# Fitting a nanobody to a Roadblock/LAMTOR2 domain

A protein surface that mixes leucines, glycines and charged residues sets a binder competing demands. Greasy side chains need covering, exposed backbone needs hydrogen-bond partners, and charges are costly to bury unpaired. Here the surface belongs to a Roadblock/LAMTOR2 domain-containing protein from an unclassified Gemmatimonadota bacterium, and the binder is a nanobody.

The target: MFAGLEGANEGLLLIDGAGRVLGGALKDGAGTDVTDAVAAYLAGVSQEAARTVKLLGLGAWNGLSAEGQRGNVHLAHPTPEALLLVVRERGMPLGRLTILAQRATIMARRWLERQ

The starting nanobody: EVQLVESGGGLVQPGGSLRLSCAASGRPIFFYNMAWFRQAPGQEREFVAGITWIEDKTLYADSVRGRFTNSRDNSKNTLYLQMNSLRAEDTAVYYCAASSSFSLRGLRDPDNYDYWGQGTLVTVSS

Backbone model:
Amino acid sequence: MFAGLEGANEGLLLIDGAGRVLGGALKDGAGTDVTDAVAAYLAGVSQEAARTVKLLGLGAWNGLSAEGQRGNVHLAHPTPEALLLVVRERGMPLGRLTILAQRATIMARRWLERQ
Amino acid sequence: EVQLVESGGGLVQPGGSLRLSCAASGRPIFFYNMAWFRQAPGQEREFVAGITWIEDKTLYADSVRGRFTNSRDNSKNTLYLQMNSLRAEDTAVYYCAASSSFSLRGLRDPDNYDYWGQGTLVTVSS
């Protein structure tokens, strides 16, 4: 039974180095606000990505994507401490999501620098 | 959260131009679907122009297409409405609105917008 998938969201989340939500919101498939829960996990995801690319000798990480059955996400860091997650449900290929996220990352960096 | 303040309204002759500004504070505006609505006395709020989060895709009511241009300057955290070839029927209070939803559906529906400015009056009169 596929009862909870209506209301799954496209979204954007920006957090600072302290984990504080600076903008955006995310909802799950049932419409429940999961923003704080997702924000709490993003620093750990970022750290593991950084460890992996360092171990492989690939330099600093620039982004991480995950493909889900119903949508895709891209995680980037507009500044060394801030994280940006972009979520698109179905209909947007991962390559286009990455381009969108690159634009959002530049906008977020510029905004953070003016703070 | 996000606070919106419109400016730039005034009295203008038919055929004239005005540029409305919507200054935002609190949050970066590129996170929001945003729109301009207008309300003439005795009428419901009417969609004028919208702009999508990040991609800045714009859409317009048929009555203003080709005359109005909606744009966003992220460096100034400000949404603009350039109104050209103004007509008497454009007379209204113009409102800036932002939606906390990232959905691209229903951008024309005022019920989908959570944050509203106080409005700026545009009067087009001979």

Every structure and binding effect here comes from computation, not experiment. Residues are numbered sequentially along each chain, without an antibody scheme. Substitutions are always in the binder, and each design is compared with the parent, the best design so far. The first parent is the starting nanobody, whose position on the target is uncertain.

## CDR2 and CDR3

Predicted binding with Ile54Leu + Phe102Trp holds about level. One substitution rearranges an aliphatic side chain and the other enlarges an aromatic ring. Neither this design nor its parent docks convincingly, so there are no reliable contacts to compare, and the parent stays.

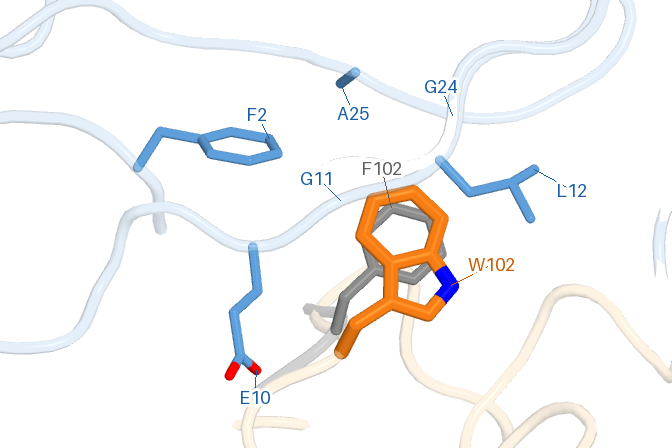
Phe102Trp near target Glu10, Gly11 and Leu12, with the old side chain gray, the new one orange and target residues blue. Only one of the repeated predictions is pictured each time, with dashes for its possible hydrogen bonds; the text follows the consensus of the predictions, so the two can differ.

Once Trp53Gln + Ser101Tyr + Leu104Asp is made, the modelled interaction is greatly strengthened, and a definite pose appears. Binder Gln53 lies against target Gly11 and Leu12, hydrogen bonding to the Leu12 backbone and to Arg88. Binder Tyr101 covers the target loop from Ala25 to Lys27 and hydrogen bonds to Asp33, while binder Asp104 finds no lasting partner. Gln and Tyr both combine packing surface with a polar tip, which plausibly helps fix the orientation, though no substitution can take sole credit. This becomes the parent.

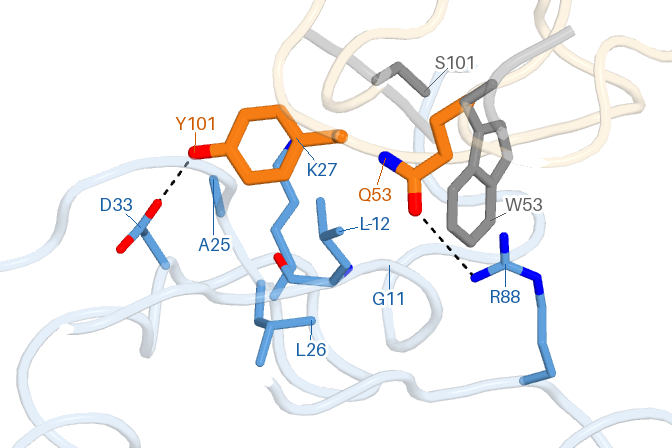
Trp53Gln and Ser101Tyr with target Gly11, Leu12, Ala25, Lys27, Asp33 and Arg88.

The way I see it, Ser103Gly + Arg105Gly + Asp114Ala is a predicted loss for binding. None of the original residues has a steady contact, and the new glycines only graze target Glu6, Gly7 and Asn9. Elsewhere, binder Gln53, Ile54 and Tyr101 lose target Gly11, Val86 and Leu26, respectively. Two extra glycines may loosen CDR3, but that is an inference.

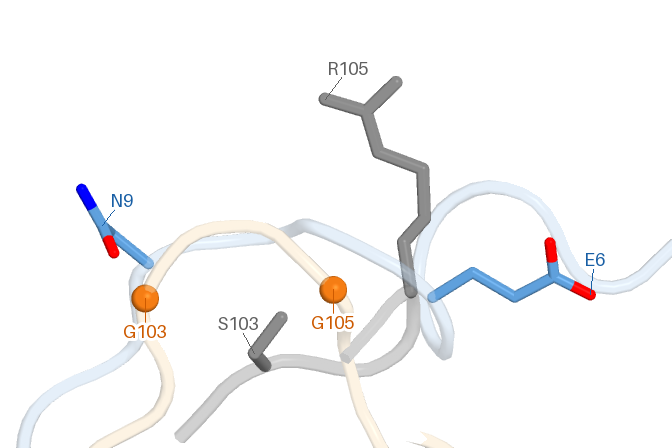
Arg105Gly and Ser103Gly near target Glu6 and Asn9, with the old binder laid onto the new pose.

## CDR1 and CDR2 around target Leu12

The Phe31Met + Ile54Leu variant is expected to bind more tightly than the parent. Binder Met31 touches target Leu12, Leu14 and Gly23, as Phe did. Binder Leu54 keeps the hydrophobic patch of target Leu12, Val86, Leu100 and Ala104, and its backbone gains a hydrogen bond to target Arg103. Binder Tyr101 loses target Leu26. With such similar contacts, the gain may reflect a more comfortable fit. Both substitutions are carried forward.

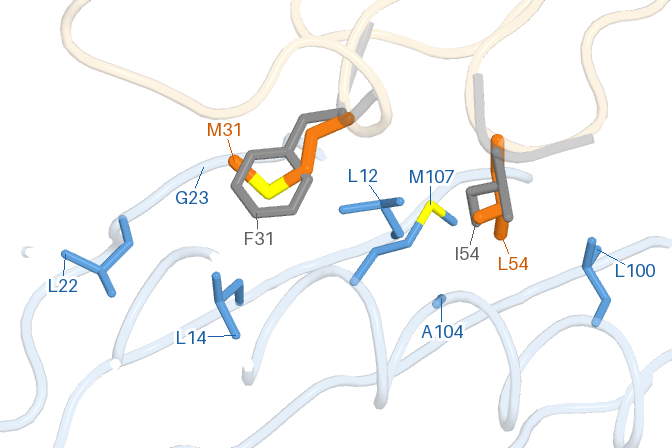
Ile54Leu and Phe31Met with target Leu12, Leu14, Gly23, Leu100 and Ala104.

Introduced into the binder, Pro28Val + Met31Thr gives a severely compromised predicted affinity. Val28 still packs against target Trp111 and adds a backbone hydrogen bond with target Leu22, but binder Arg27 loses its own bond to that backbone. Thr31 keeps target Leu12 and Gly23 without reaching Leu14. Proline restricts the backbone, so removing it may unsettle CDR1, although the two effects cannot be separated.

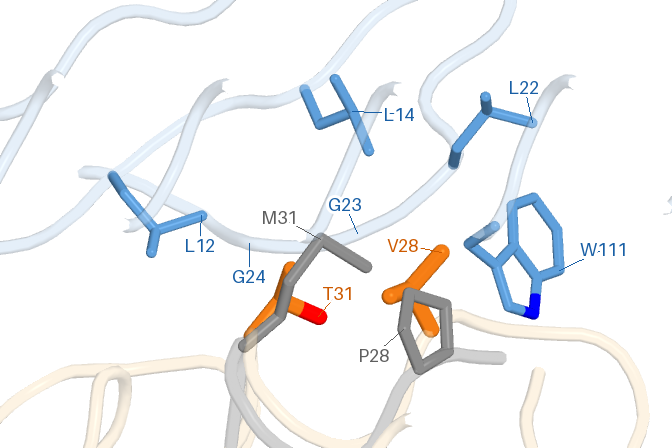
Met31Thr and Pro28Val with target Leu12, Leu14, Leu22, Gly23 and Trp111.

Computed binding with Met31Tyr + Leu54Ile + Ser100Arg worsens sharply. Tyr31 retains only target Leu12, and Ile54 loses target Val86 and Arg103. Binder Arg100 rests on target Gly24 and Ala25 but lacks the backbone hydrogen bond that Ser made with Ala25. Binder Arg27 also loses its bond to target Leu22. The larger side chains may keep the two backbones from meeting.

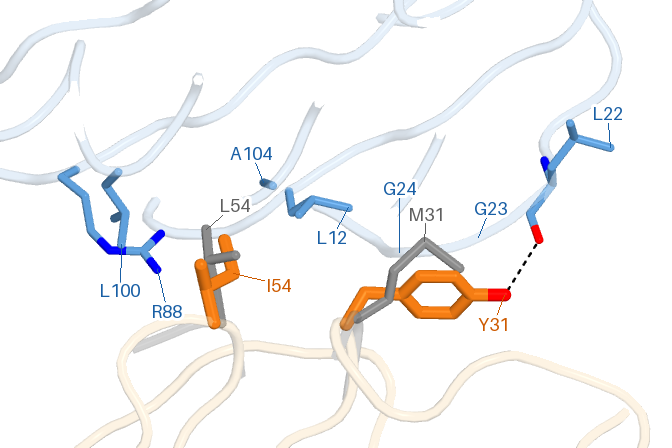
Leu54Ile and Met31Tyr with target Leu12, Gly23, Leu100 and Ala104.

## Polar contacts across the three loops

Once Gln53Trp + Tyr101Trp is made, the predicted interaction is badly undermined. Trp53 packs against target Gly11, Leu12 and Arg88, but the hydrogen bond to the Leu12 backbone is gone. Trp101 keeps only target Lys27, giving up Ala25 and the bond to Asp33, and neighboring binder Ser100 loses its bond to target Ala25. Well-placed polar groups seem to matter more here than ring area.

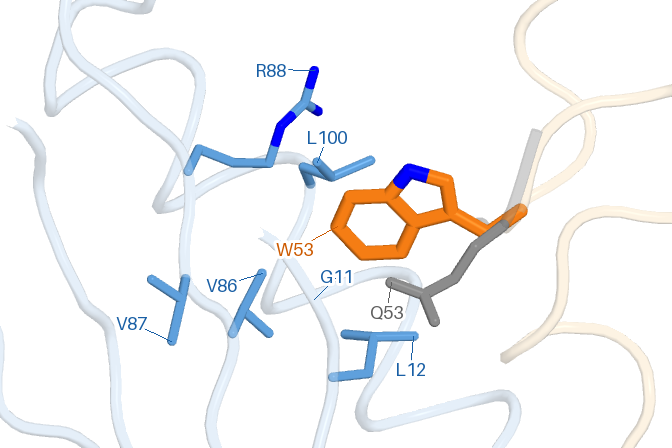
Gln53Trp with target Gly11, Leu12 and Arg88.

I read Pro28Arg + Arg105His as a large loss for modelled binding. Arg28 still meets target Trp111, and position 105 has no steady contact either way. Yet the pose shifts: binder Phe30 gains target Trp111, while binder Arg27 stops packing on target Leu22 and binder Glu55 loses its salt bridge to target Arg88. Removing the proline is again a suspect.

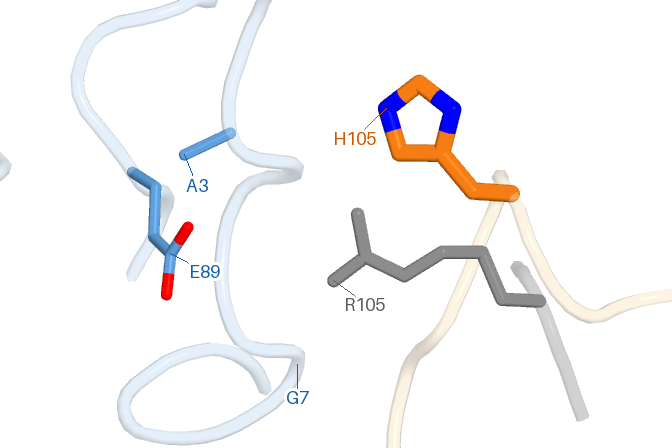
Arg105His near target Ala3, Gly7 and Glu89.

The Arg27Gly + Phe30Leu + Glu55Asp variant should, by the prediction, bind less tightly than the parent. All three side chains shrink. Gly27 gives up target Leu22 and only brushes Trp111. Where Phe30 covered Ala104, Met107 and Ala108 on the target helix, Leu30 reaches only Met107. Asp55 preserves the salt bridge to target Arg88 but no longer packs against Leu100. The combined loss of packing is a likely cause.

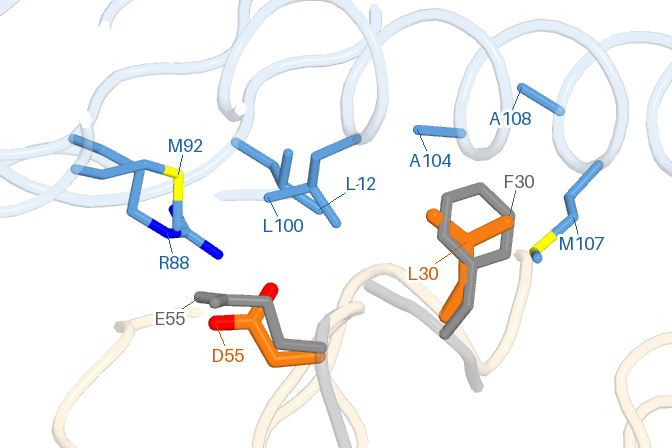
Phe30Leu and Glu55Asp with target Arg88, Leu100, Ala104, Met107 and Ala108.

## The target's strand and helix patch, and its rim

Introduced into the binder, Leu54Tyr + Tyr101Val gives a much lower computed affinity. Tyr54 picks up target Met107 but loses Val86 and the bond to Arg103, and the adjacent binder Glu55 loses its salt bridge. Val101 touches only target Lys27 and has no hydroxyl to offer Asp33. A ring may fit the aliphatic patch poorly, though the loss at binder position 101 could also explain the result.

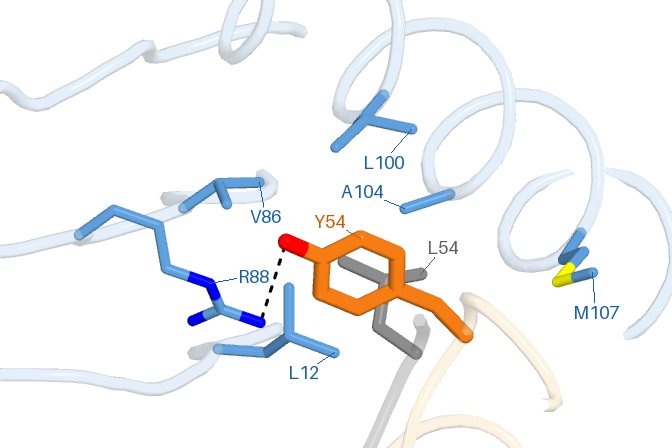
Leu54Tyr with target Leu12, Val86, Leu100, Ala104 and Met107.

Predicted binding with Leu54Ile + Phe102Thr holds, and the parent stays. Ile54 trades packing on target Val86 for Arg103. Thr102 abandons the contacts Phe made with target Glu10, Gly11 and Arg88. The binder's Glu55 salt bridge and Ser100 backbone bond also go, while its Arg27 and Tyr32 gain hydrogen bonds to the backbone of target Val21 and Gly24. These may compensate, and the ring at 102 looks dispensable in this setting.

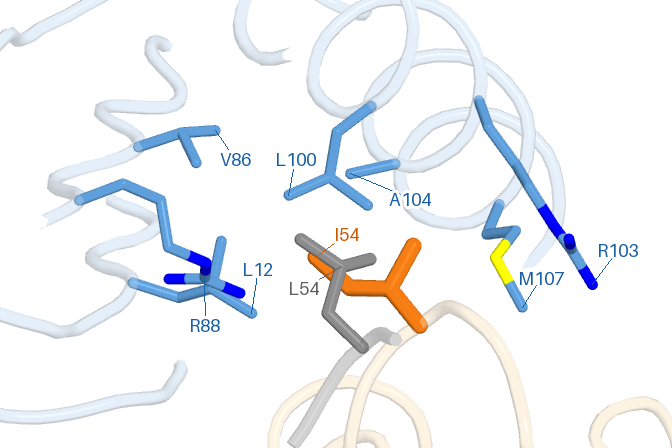
Leu54Ile with target Leu12, Val86, Leu100, Arg103 and Ala104.

Once Glu55Gln + Arg105Thr is made, the modelled interaction is preserved, with no gain to carry forward. Neutral Gln55 loses both the salt bridge to target Arg88 and the packing on Leu100, but binder Asp56 takes over the bridge. A neighboring carboxylate can apparently stand in. Thr105, like Arg before it, makes no steady contact.

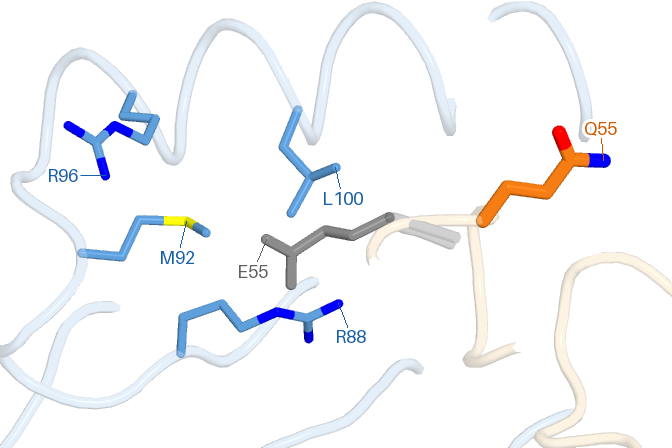
Glu55Gln with target Arg88, Met92, Arg96 and Leu100.

To my eye, Leu54Ile + Arg105Gly is a non-event for predicted binding, so the parent remains. Ile54 again packs on target Leu12, Leu100, Arg103 and Ala104, now without the backbone bond to Arg103, and Gly105 stays clear of the target. Other contacts rearrange as they did with Leu54Ile + Phe102Thr. Ile and Leu appear nearly interchangeable at 54, which hints that Phe31Met mattered in the earlier gain.

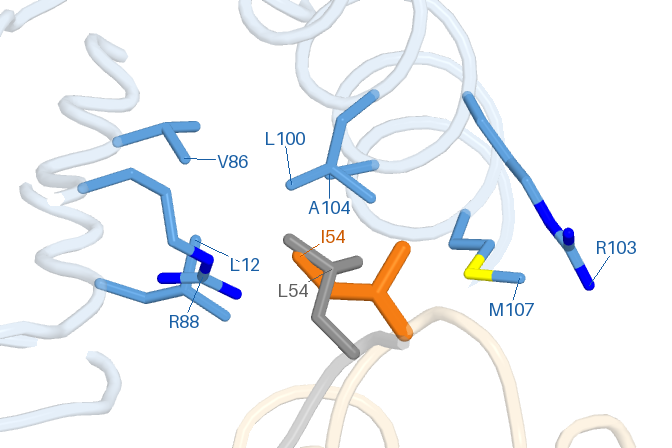
Leu54Ile with target Leu12, Val86, Leu100, Arg103 and Ala104.

The Leu54Ser + Phe102Lys variant is expected to bind far less tightly than the parent. Small, polar Ser54 only skims the patch that Leu filled. Lys102 forms a salt bridge with target Glu10 but loses Gly11 and Arg88, and binder Ser100 loses its backbone bond to target Ala25. Since Thr is tolerated at 102, the poorly covered hydrophobic patch is the likelier cause, though Lys may contribute.

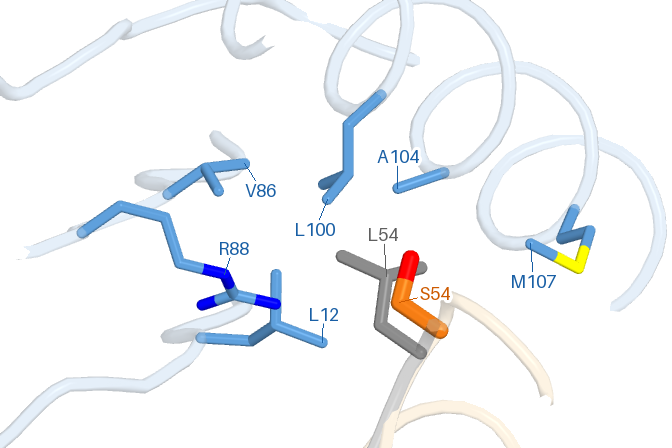
Leu54Ser with target Leu12, Val86, Leu100 and Ala104.

## CDR1 and the flanks of CDR3

Introduced into the binder, Met31Ser + Ser99Thr gives an improved predicted affinity. Ser31 keeps target Leu12 and Gly23 while releasing Leu14. Position 99 has no steady contact before or after, and binder Leu54 loses its bond to target Arg103. The contacts do not explain this gain. Thr31 touches the same target residues in a much poorer design, so small size alone is no guarantee, and the accompanying substitutions may be decisive. This becomes the parent.

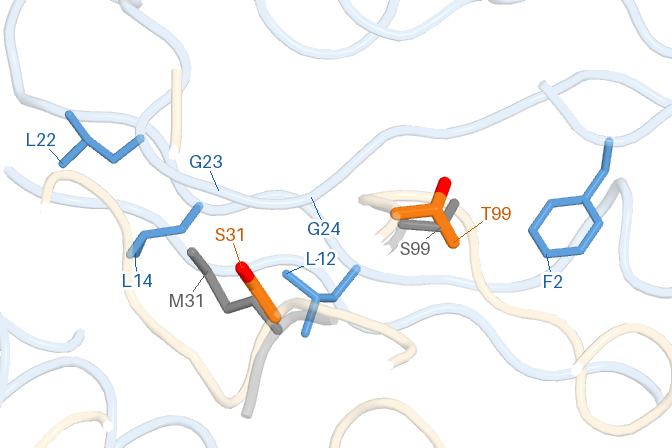
Met31Ser and Ser99Thr with target Leu12, Leu14, Leu22 and Gly23.

Computed binding with Arg27Asn + Ser31Trp + Asp114Gln worsens greatly. Trp31 reaches more of the target than Ser, adding Leu14, Leu22 and Trp111. However, Asn27 loses hold of target Leu22, and binder Gln53 and Ser100 lose their bonds to the backbone of target Leu12 and Ala25. Binder position 114 still has no steady partner. The bulky indole may wedge the surfaces apart.

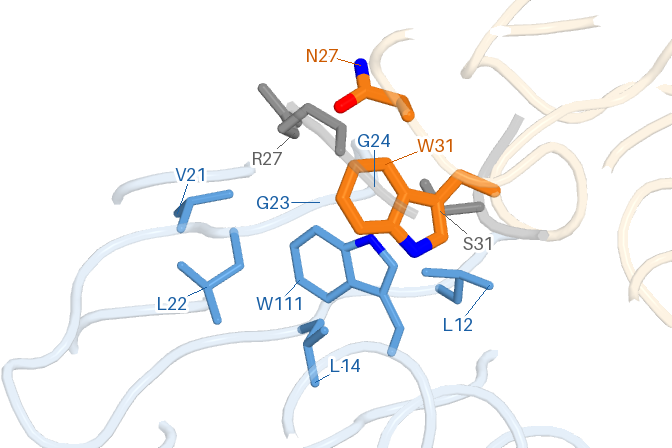
Ser31Trp and Arg27Asn with target Leu12, Leu14, Leu22, Gly23 and Trp111.

Once Pro28Asn + Asn112Tyr + Asp114Trp is made, the predicted interaction is severely undermined, and no reliable pose remains. In the parent, binder Pro28 packs on target Trp111, binder Asn112 grazes target Phe2, and binder Asp114 has no steady contact. Either losing the proline or adding two large rings to CDR3 could be responsible.

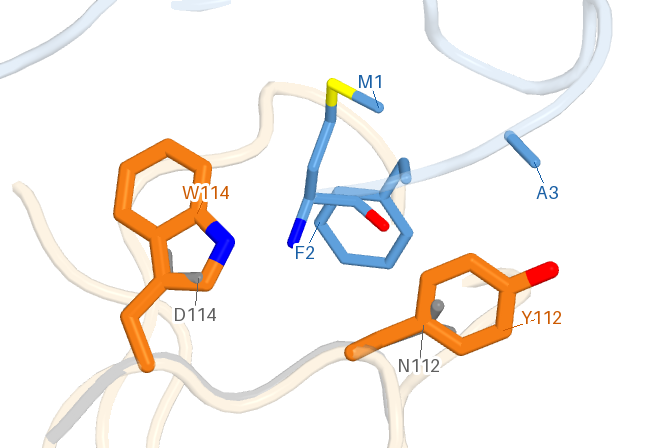
Asp114Trp and Asn112Tyr near target Met1, Phe2 and Ala3, with the variant laid onto the earlier design's pose.

## What the target asks of a binder

The best design overall carries Phe31Ser + Trp53Gln + Ile54Leu + Ser99Thr + Ser101Tyr + Leu104Asp. It has a confidently modelled interface and is predicted to bind far better than the start.

Its sequence: EVQLVESGGGLVQPGGSLRLSCAASGRPIFSYNMAWFRQAPGQEREFVAGITQLEDKTLYADSVRGRFTNSRDNSKNTLYLQMNSLRAEDTAVYYCAATSYFSDRGLRDPDNYDYWGQGTLVTVSS

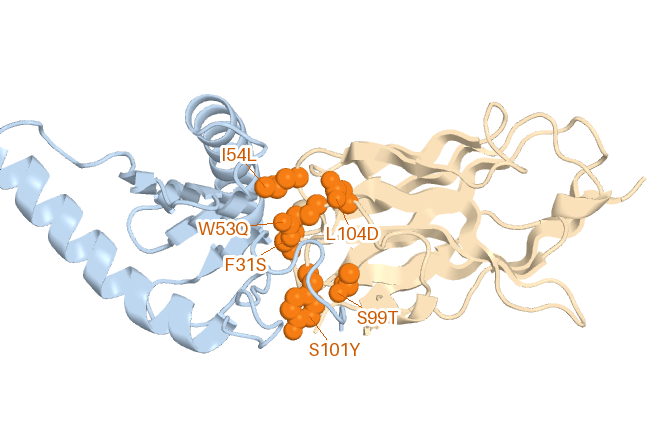
The final complex, with the target pale blue, the binder pale orange and side chains that differ from the start as orange spheres.

The predictions favor a hydrophobic center around target Leu12. Binder position 54 suits Leu or Ile against that residue, Leu100 and Ala104. Binder Phe30 covers target Leu12, Met107 and Ala108, and binder Pro28 meets target Trp111. Framework Asn74 adds packing on target Met107 and a backbone hydrogen bond to target Arg114.

Around that center, they favor precise polar contacts. Binder Arg27, Gln53 and Ser100 bond to the backbone of target Leu22, Leu12 and Ala25, respectively. Binder Tyr101 supplies a ring for the target's Ala25 to Lys27 loop and a hydroxyl for its Asp33, and a binder carboxylate at 55 or 56 pairs with target Arg88. Binder position 31 does best with Ser or Met, while 102 tolerates Thr and 105 tolerates Thr or Gly.

The predictions disfavor replacing binder Pro28, placing Tyr or Trp at 31, Trp at 53, Ser or Tyr at 54, and Trp or Val at 101. Each of these comes with other substitutions, so the blame is provisional. The broader pattern is that extra bulk tends not to pay when it costs hydrogen bonds to the target's backbone.